# Mutating a nanobody against a UBC core domain-containing protein

The target was a UBC core domain-containing protein from leotiomyceta.

Target sequence: MPPMPLHVTSFKPGSLDYTSLPQLPLPPWCTPQAQRALGREMDRMQKVQGDTPLSELGWYIDFTRMDNMCQWIVELHSFDRTLPLAADMERLGVQSIVCELRFGADYPMSPPLVRVIRPRFVPFLQGGGGNVTSGGAMCLELLTSTGWLPAYQIDAVLLQVRLAISATDRPARLDARNVHKDYGVAEAFDAYKRAAVTHGWKVPEDMQKRMTF

Starting nanobody, numbered sequentially along the chain: QVQLVESGGGLVQAGGSLRLSCAVSGRTFRESAIGWFRQAPGKEREFVATISRTGGIILYADSVKGRFTISRDTAKNMVFLQMNSLKIEDTALYYCAVIKRVSFTGPPSTDSVAYWGQGTQVTVSS

Predicted starting complex, target first:
Amino acid sequence: MPPMPLHVTSFKPGSLDYTSLPQLPLPPWCTPQAQRALGREMDRMQKVQGDTPLSELGWYIDFTRMDNMCQWIVELHSFDRTLPLAADMERLGVQSIVCELRFGADYPMSPPLVRVIRPRFVPFLQGGGGNVTSGGAMCLELLTSTGWLPAYQIDAVLLQVRLAISATDRPARLDARNVHKDYGVAEAFDAYKRAAVTHGWKVPEDMQKRMTF
Amino acid sequence: QVQLVESGGGLVQAGGSLRLSCAVSGRTFRESAIGWFRQAPGKEREFVATISRTGGIILYADSVKGRFTISRDTAKNMVFLQMNSLKIEDTALYYCAVIKRVSFTGPPSTDSVAYWGQGTQVTVSS
């Protein structure tokens, strides 16, 4: 009998209720130039997703539900079972970390805002980690004007986010008491800005417009 | 159980207009991108237009841009294809489709379709 084929958490695509997620109107900040660049990324990533086992990919997008080129919903999944996060996910019945990406008017010259919508993580001051800010935003150098390069592919960005969440020096833990409570975009934006200031990283000039919700 | 029912086809003179309708089952309508494809005699089925779930993303085949308009009515669970300035080469069986693999930059293939309607015939005469 072969060993268990996966050393990662379970994930079943198609279970996410998209009506429970932020639905921004037709893109108020997404320029035709940004839409063309994002469309190329969407087509490429849809092919990658179709050609790769999901457990190896670790991200999932339902491209048939994409309705706003500047607002993506992504599920991060299939985390290594040796991580404390993975144990929390299995114990609490969480199959994916639901993320939102918001692209600004200057894309591809500006990075996306990447934030967790759900589940909530234990805050840093209460022993949490995983590079998830108190408001759910992912503030990594590549996601700021300081470290962003226009040539970055969005699935490579998602890999960096996965690696940040999977950090072992300060392990991520899920907040069991609040696991079903969503992060708001305002708290994410505030936490992103505080983290960028703390690290000396520049916030993109088009970031404020992305708070429309 | 997905249902797609097309209507509005018929005979029209070149230069004329027709409006095609597609009734889509309720949850599938609200949750899916919908497209129109067409098949002329002796040819493969080809892409005409797609519209995303709420209409935020719309694509057209180059051959119909500026002449055809796709739209949706959420209250009626309907998708429409308004066809203006019709040409003889627009003669085809037109299909409504639920899209499983969308294209964001160019025409999707028929392999991108999850469910097809029965089709409605459009015939353009000189």

All structures and binding effects described here were predicted by computation rather than measured.

## CDR3 against the target's helices

Trial 1, p.Phe104Arg, made the modelled interaction far weaker. The binder's Phe104 had rested against target Gly39, Met42, Asp43, Phe63, Met66 and Met69, with its backbone hydrogen-bonded to Asp43. The arginine variant could not be placed reliably, plausibly because a flexible, charged side chain was a poor match for this largely nonpolar patch. The starting design remained the baseline.

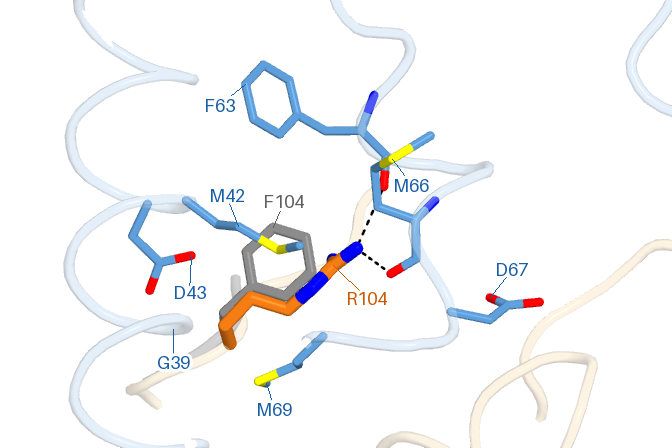
The p.Phe104Arg site, with the old side chain gray, the new one orange, and target residues including Met42, Phe63 and Met66 blue. The close-ups each come from a single predicted structure, whose polar contacts are dashed; some don't hold up in repeat predictions, and the text doesn't count them.

Trial 2, p.Phe104Trp, gave a far poorer predicted binder, with no dependable binding geometry. Tryptophan preserved aromatic character, but its larger double ring may not have fitted where phenylalanine had lain among the target's methionines.

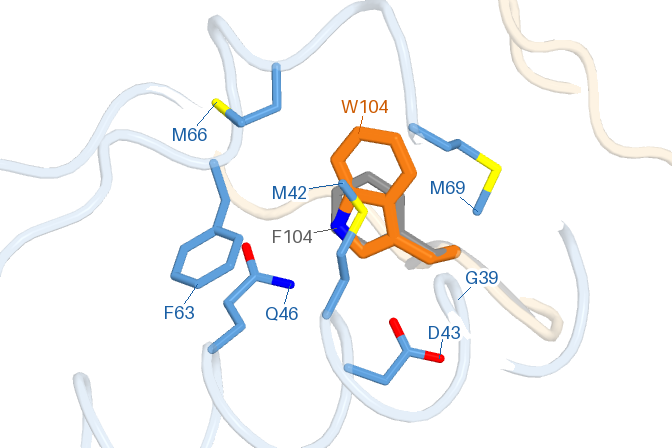
The p.Phe104Trp mutation beside target Met42, Phe63, Met66 and Met69.

In trial 3, p.Lys100Ser + p.Phe104Leu weakened the modelled interaction greatly. The binder's Lys100 had only grazed target Thr64, so losing the extensively contacted ring at 104 was the likelier cause. However, the variant's placement was uncertain, and neither mutation was tested alone.

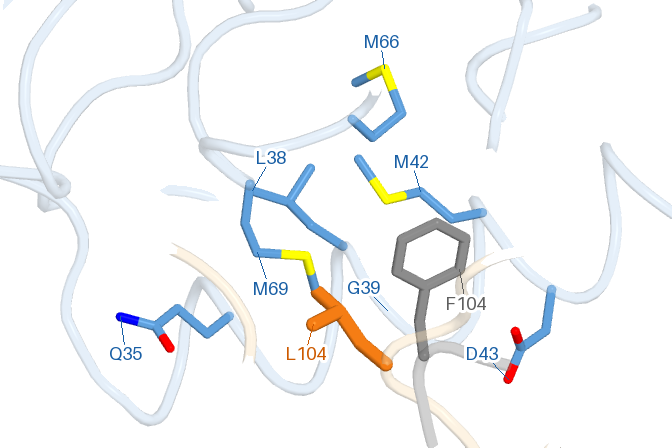
The p.Phe104Leu mutation, laid onto the earlier design's pose, near target Leu38, Met42, Met66 and Met69.

## Glycine in CDR2 and the middle of CDR3

Trial 4 introduced p.Gly56Asp and produced a much poorer predicted binder. Gly56, in the binder's CDR2, had made only faint contact with target Leu26 and Asp67. No trustworthy complex emerged with aspartate, which may have both crowded the loop and repelled the negatively charged Asp67.

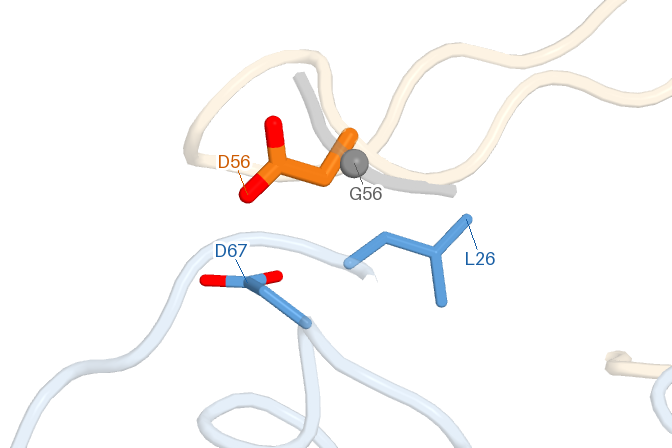
The p.Gly56Asp mutation with target Leu26 and Asp67.

With p.Phe104Val in trial 5, the modelled interaction became far weaker, and the nanobody had no well-defined position on the target. Valine, though hydrophobic, was probably too short to span the patch that phenylalanine had covered.

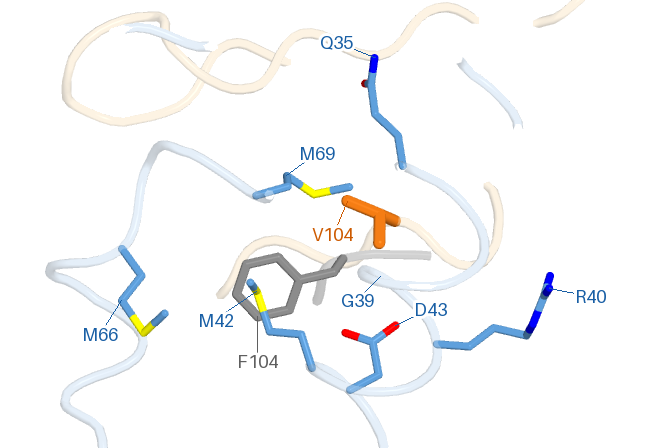
The p.Phe104Val mutation near target Gly39, Met42, Met66 and Met69.

Trial 6, p.Pro107Gly, yielded a better predicted binder and became the baseline. Neither residue at this CDR3 position touched the target consistently, so direct contacts did not explain the gain. Exchanging rigid proline for flexible glycine may have let the loop settle more comfortably.

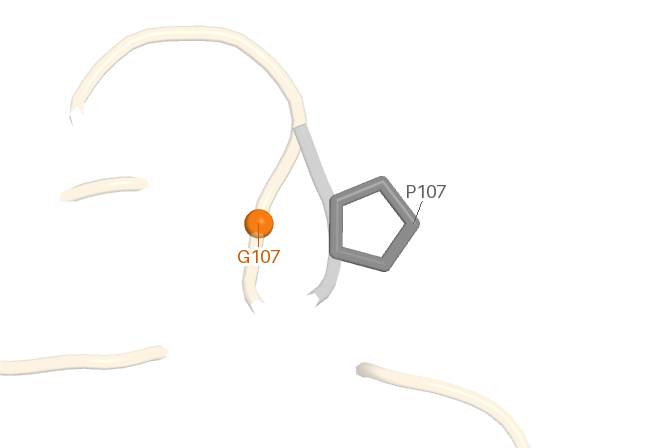
The p.Pro107Gly site, with no target residue close enough to be drawn.

## Around target Asp67 and Gln46

In trial 7, p.Gly56Arg weakened the modelled interaction. Unlike glycine, arginine hydrogen-bonded to the backbone of target Leu24 and leaned against Pro25 and Asp67. But the binder lost hydrogen bonds from Ser52 and the Thr54 backbone to target Asp67, along with the contact between its Ile57 and target Met66. The new contacts apparently did not repay that disruption.

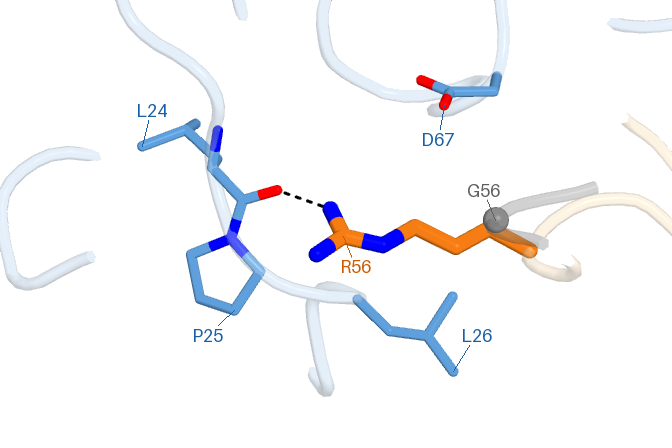
The p.Gly56Arg mutation beside target Leu24, Pro25, Leu26 and Asp67.

Trial 8, p.Arg101Lys, left predicted binding essentially unchanged and was not carried forward. Both side chains at this CDR3 position merely brushed target Gln46, and the exchange preserved the positive charge.

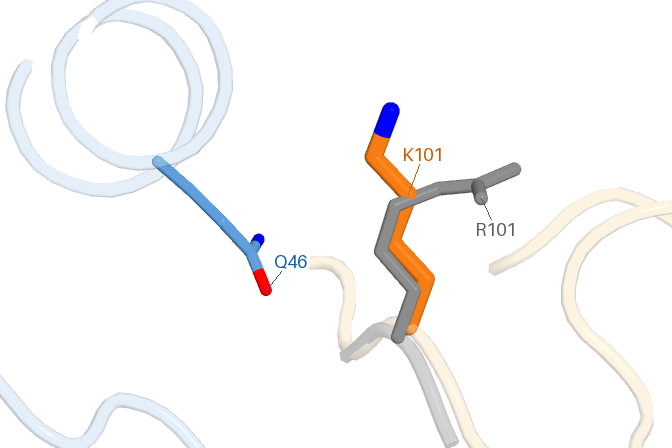
The p.Arg101Lys mutation next to target Gln46.

Trial 9 tested p.Ile57His, which gave a poorer predicted binder. The binder's Ile57 had nestled against the target loop of Met66, Asp67, Asn68 and Met69, whereas histidine only skimmed Asp67 and Met69. A flat, more polar ring seemed less suited to the methionines than a branched hydrocarbon.

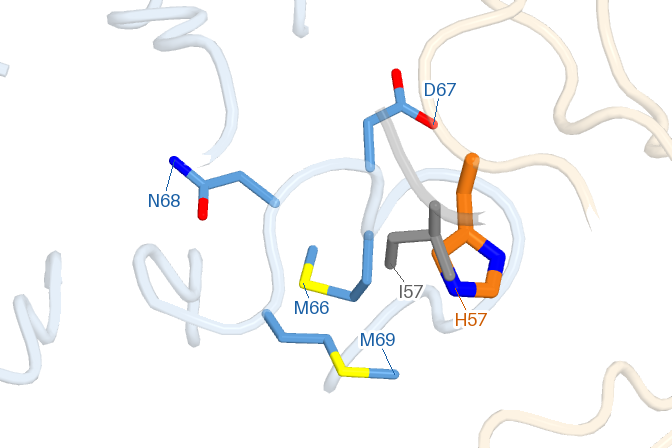
The p.Ile57His mutation along target Met66, Asp67, Asn68 and Met69.

The modelled interaction also got weaker with p.Gly56Ser in trial 10. Serine sat more closely against target Asp67 than glycine had, but the binder's Ile57 again lost target Met66. Even a small side chain at 56 appeared to disturb its neighbour.

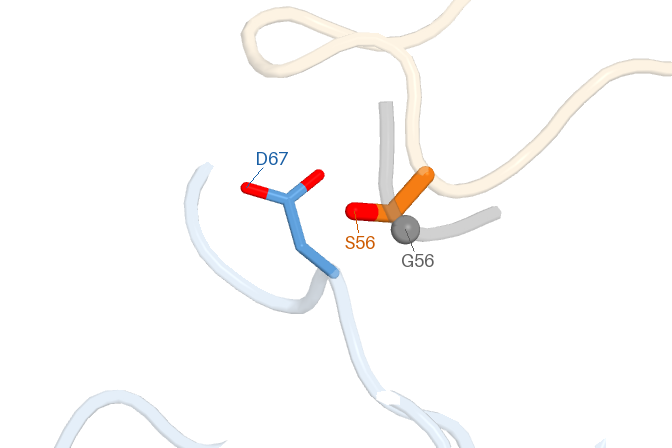
The p.Gly56Ser mutation with target Asp67.

Trial 11, p.Gly56Gln, resulted in a poorer predicted binder. Glutamine added a hydrogen bond to the backbone of target Leu26, yet the binder's Ile57 parted from target Met66 once more. That loss, shared by arginine, serine and glutamine, suggested that CDR2 relied on glycine's small size or backbone freedom.

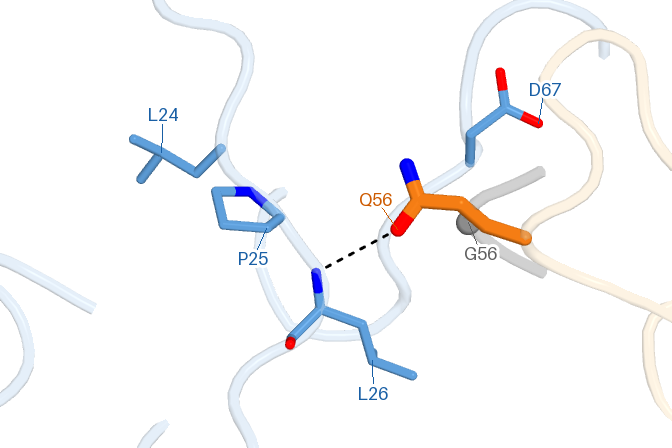
The p.Gly56Gln mutation near target Leu24, Pro25, Leu26 and Asp67.

## The surface around target Phe63 and Thr64

Trial 12 repeated p.Phe104Val, now on the baseline carrying Gly107, and the modelled interaction was again far weaker. Phenylalanine had kept its contacts in this background, while the valine variant found no reliable placement. The change at 107 had evidently not made the ring dispensable.

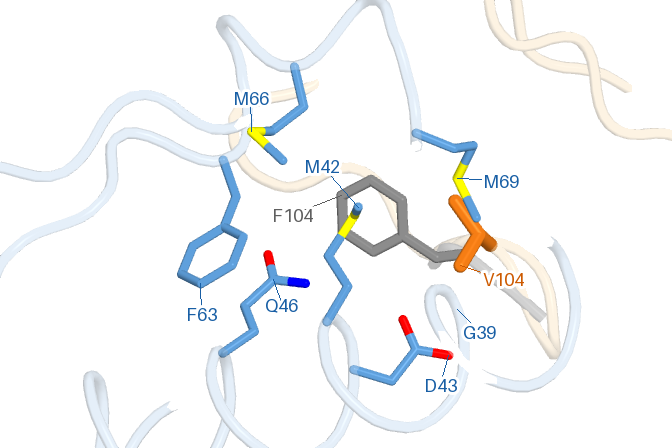
The p.Phe104Val mutation among target Met42, Phe63, Met66 and Met69.

In trial 13, p.Ala33Phe strengthened the modelled interaction and joined the baseline. Alanine at this CDR1 position had made no lasting contact, but phenylalanine reached target Thr64. Elsewhere, the binder's Arg53 gained a hydrogen bond to target Gln23, while its Val102 lost contact with target Phe63. The larger side chain probably helped by filling unused space at the interface.

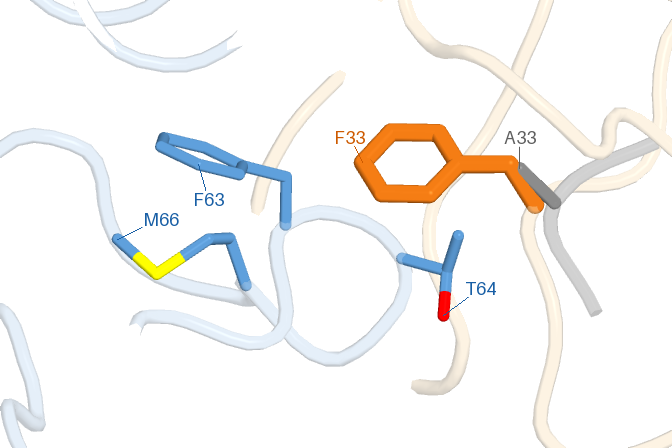
The p.Ala33Phe mutation facing target Phe63, Thr64 and Met66.

## The flanks of the nonpolar patch

Trial 14, p.Thr105Arg, made the nanobody a poorer predicted binder. Like threonine, arginine at this CDR3 position lay against target Gly39 and Arg40 and bonded to Asp43 through its backbone, but threonine's side-chain hydrogen bond to Asp43 was gone. The added positive charge near target Arg36 and Arg40 may have been unfavorable, and no new contact compensated.

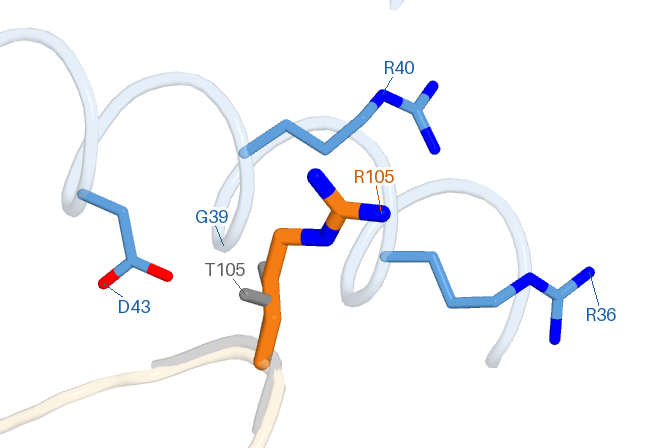
The p.Thr105Arg mutation beside target Arg36, Gly39, Arg40 and Asp43.

With p.Ile57Leu in trial 15, the modelled interaction weakened. Leucine retained contact with target Met66, Asp67 and Met69 but not Asn68. The binder's Gly56 also lost a backbone hydrogen bond to target Asp67, although its Arg101 gained contact with target Gln46. Since the two side chains were equal in size, branching seemed to matter.

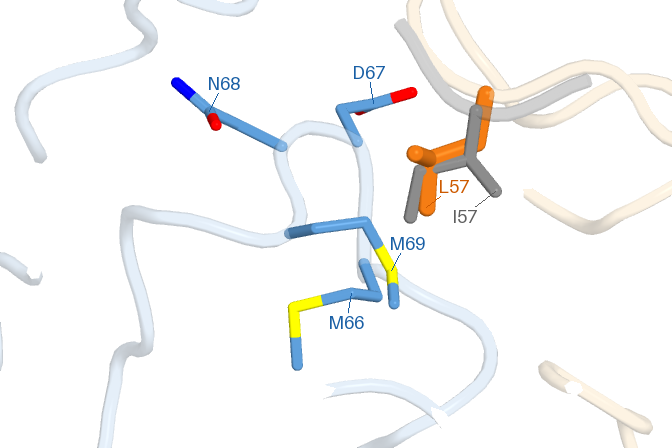
The p.Ile57Leu mutation along target Met66, Asp67, Asn68 and Met69.

A poorer predicted binder came from p.Val102Leu in trial 16. This CDR3 residue kept its backbone hydrogen bond to target Gln46 but no longer pressed against Thr64, and the binder's Phe104 lost target Met66. The longer side chain may have nudged the loop out of position.

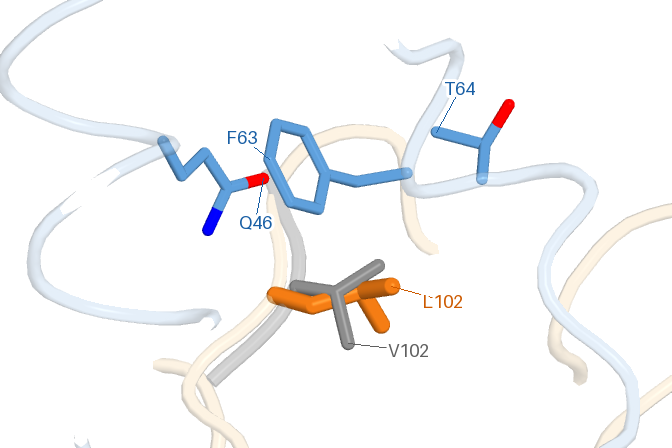
The p.Val102Leu mutation with target Gln46, Phe63 and Thr64.

Trial 17 combined p.Ile99Leu + p.Thr105Tyr, and the modelled interaction got stronger, so both were kept. In CDR3, Ile99 had lightly touched target Thr64, while leucine made no steady contact. Tyr105 gave up threonine's side-chain hydrogen bond to target Asp43 but kept the backbone one, and it extended the contact with Gly39 and Arg40 to include Arg36.

The binder's Ser103 and the backbone of Gly106 gained hydrogen bonds to target Asp43, and its Val102 regained target Phe63. An aromatic ring lying along the arginines offered a plausible explanation, although the benefit could not be assigned to either mutation alone.

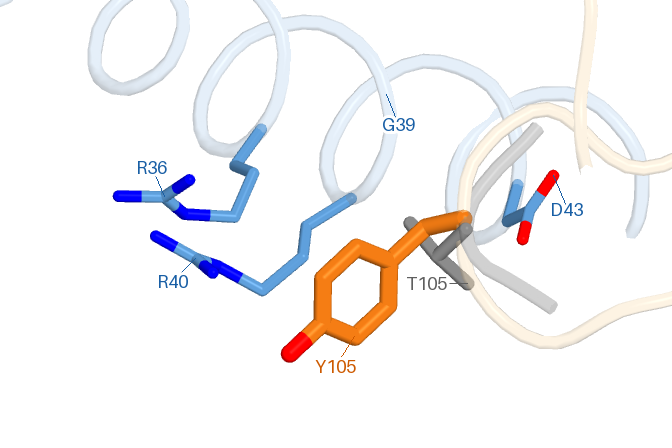
The p.Thr105Tyr mutation beside target Arg36, Gly39, Arg40 and Asp43.

## The whole interface

The best design overall carried p.Ala33Phe + p.Ile99Leu + p.Thr105Tyr + p.Pro107Gly. It was a far better predicted binder than the start, with a confidently modelled interface.

Final sequence: QVQLVESGGGLVQAGGSLRLSCAVSGRTFRESFIGWFRQAPGKEREFVATISRTGGIILYADSVKGRFTISRDTAKNMVFLQMNSLKIEDTALYYCAVLKRVSFYGGPSTDSVAYWGQGTQVTVSS

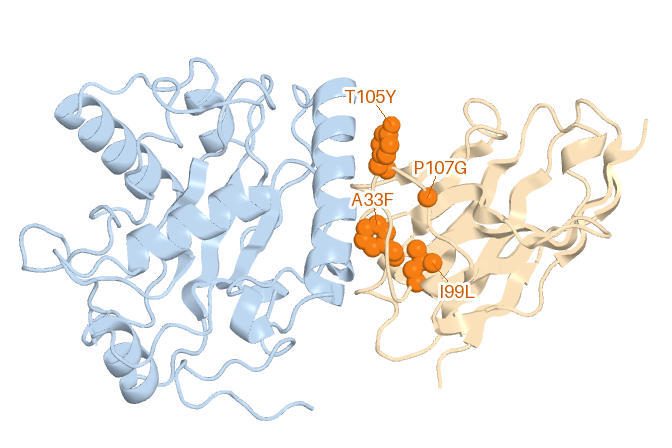
The final complex, with the target pale blue, the binder pale orange, and side chains that differ from the start as orange spheres.

In the binder's CDR3, the predictions favored phenylalanine at 104 against target Met42, Phe63, Met66 and Met69, with compact valine at 102 beside target Phe63 and Thr64. Binder residues 103 to 106 supplied hydrogen bonds to target Asp43. Gains came around this core, with an aromatic ring at 33, glycine at 107, and tyrosine at 105 together with leucine at 99.

In CDR2, the predictions favored preserving the polar network around target Asp67, which in the final design comprised hydrogen bonds from Ser52, Thr54 and Gly56 and a salt bridge from Arg53. Glycine at 56 and isoleucine at 57 outperformed every replacement tried. In CDR1, Glu31 formed a salt bridge with target Arg65, though its contribution was never tested.

The changes to avoid, by these predictions, were a smaller, larger or charged residue at binder position 104, a side chain at 56, altered shape at 57 or 102, and arginine at 105.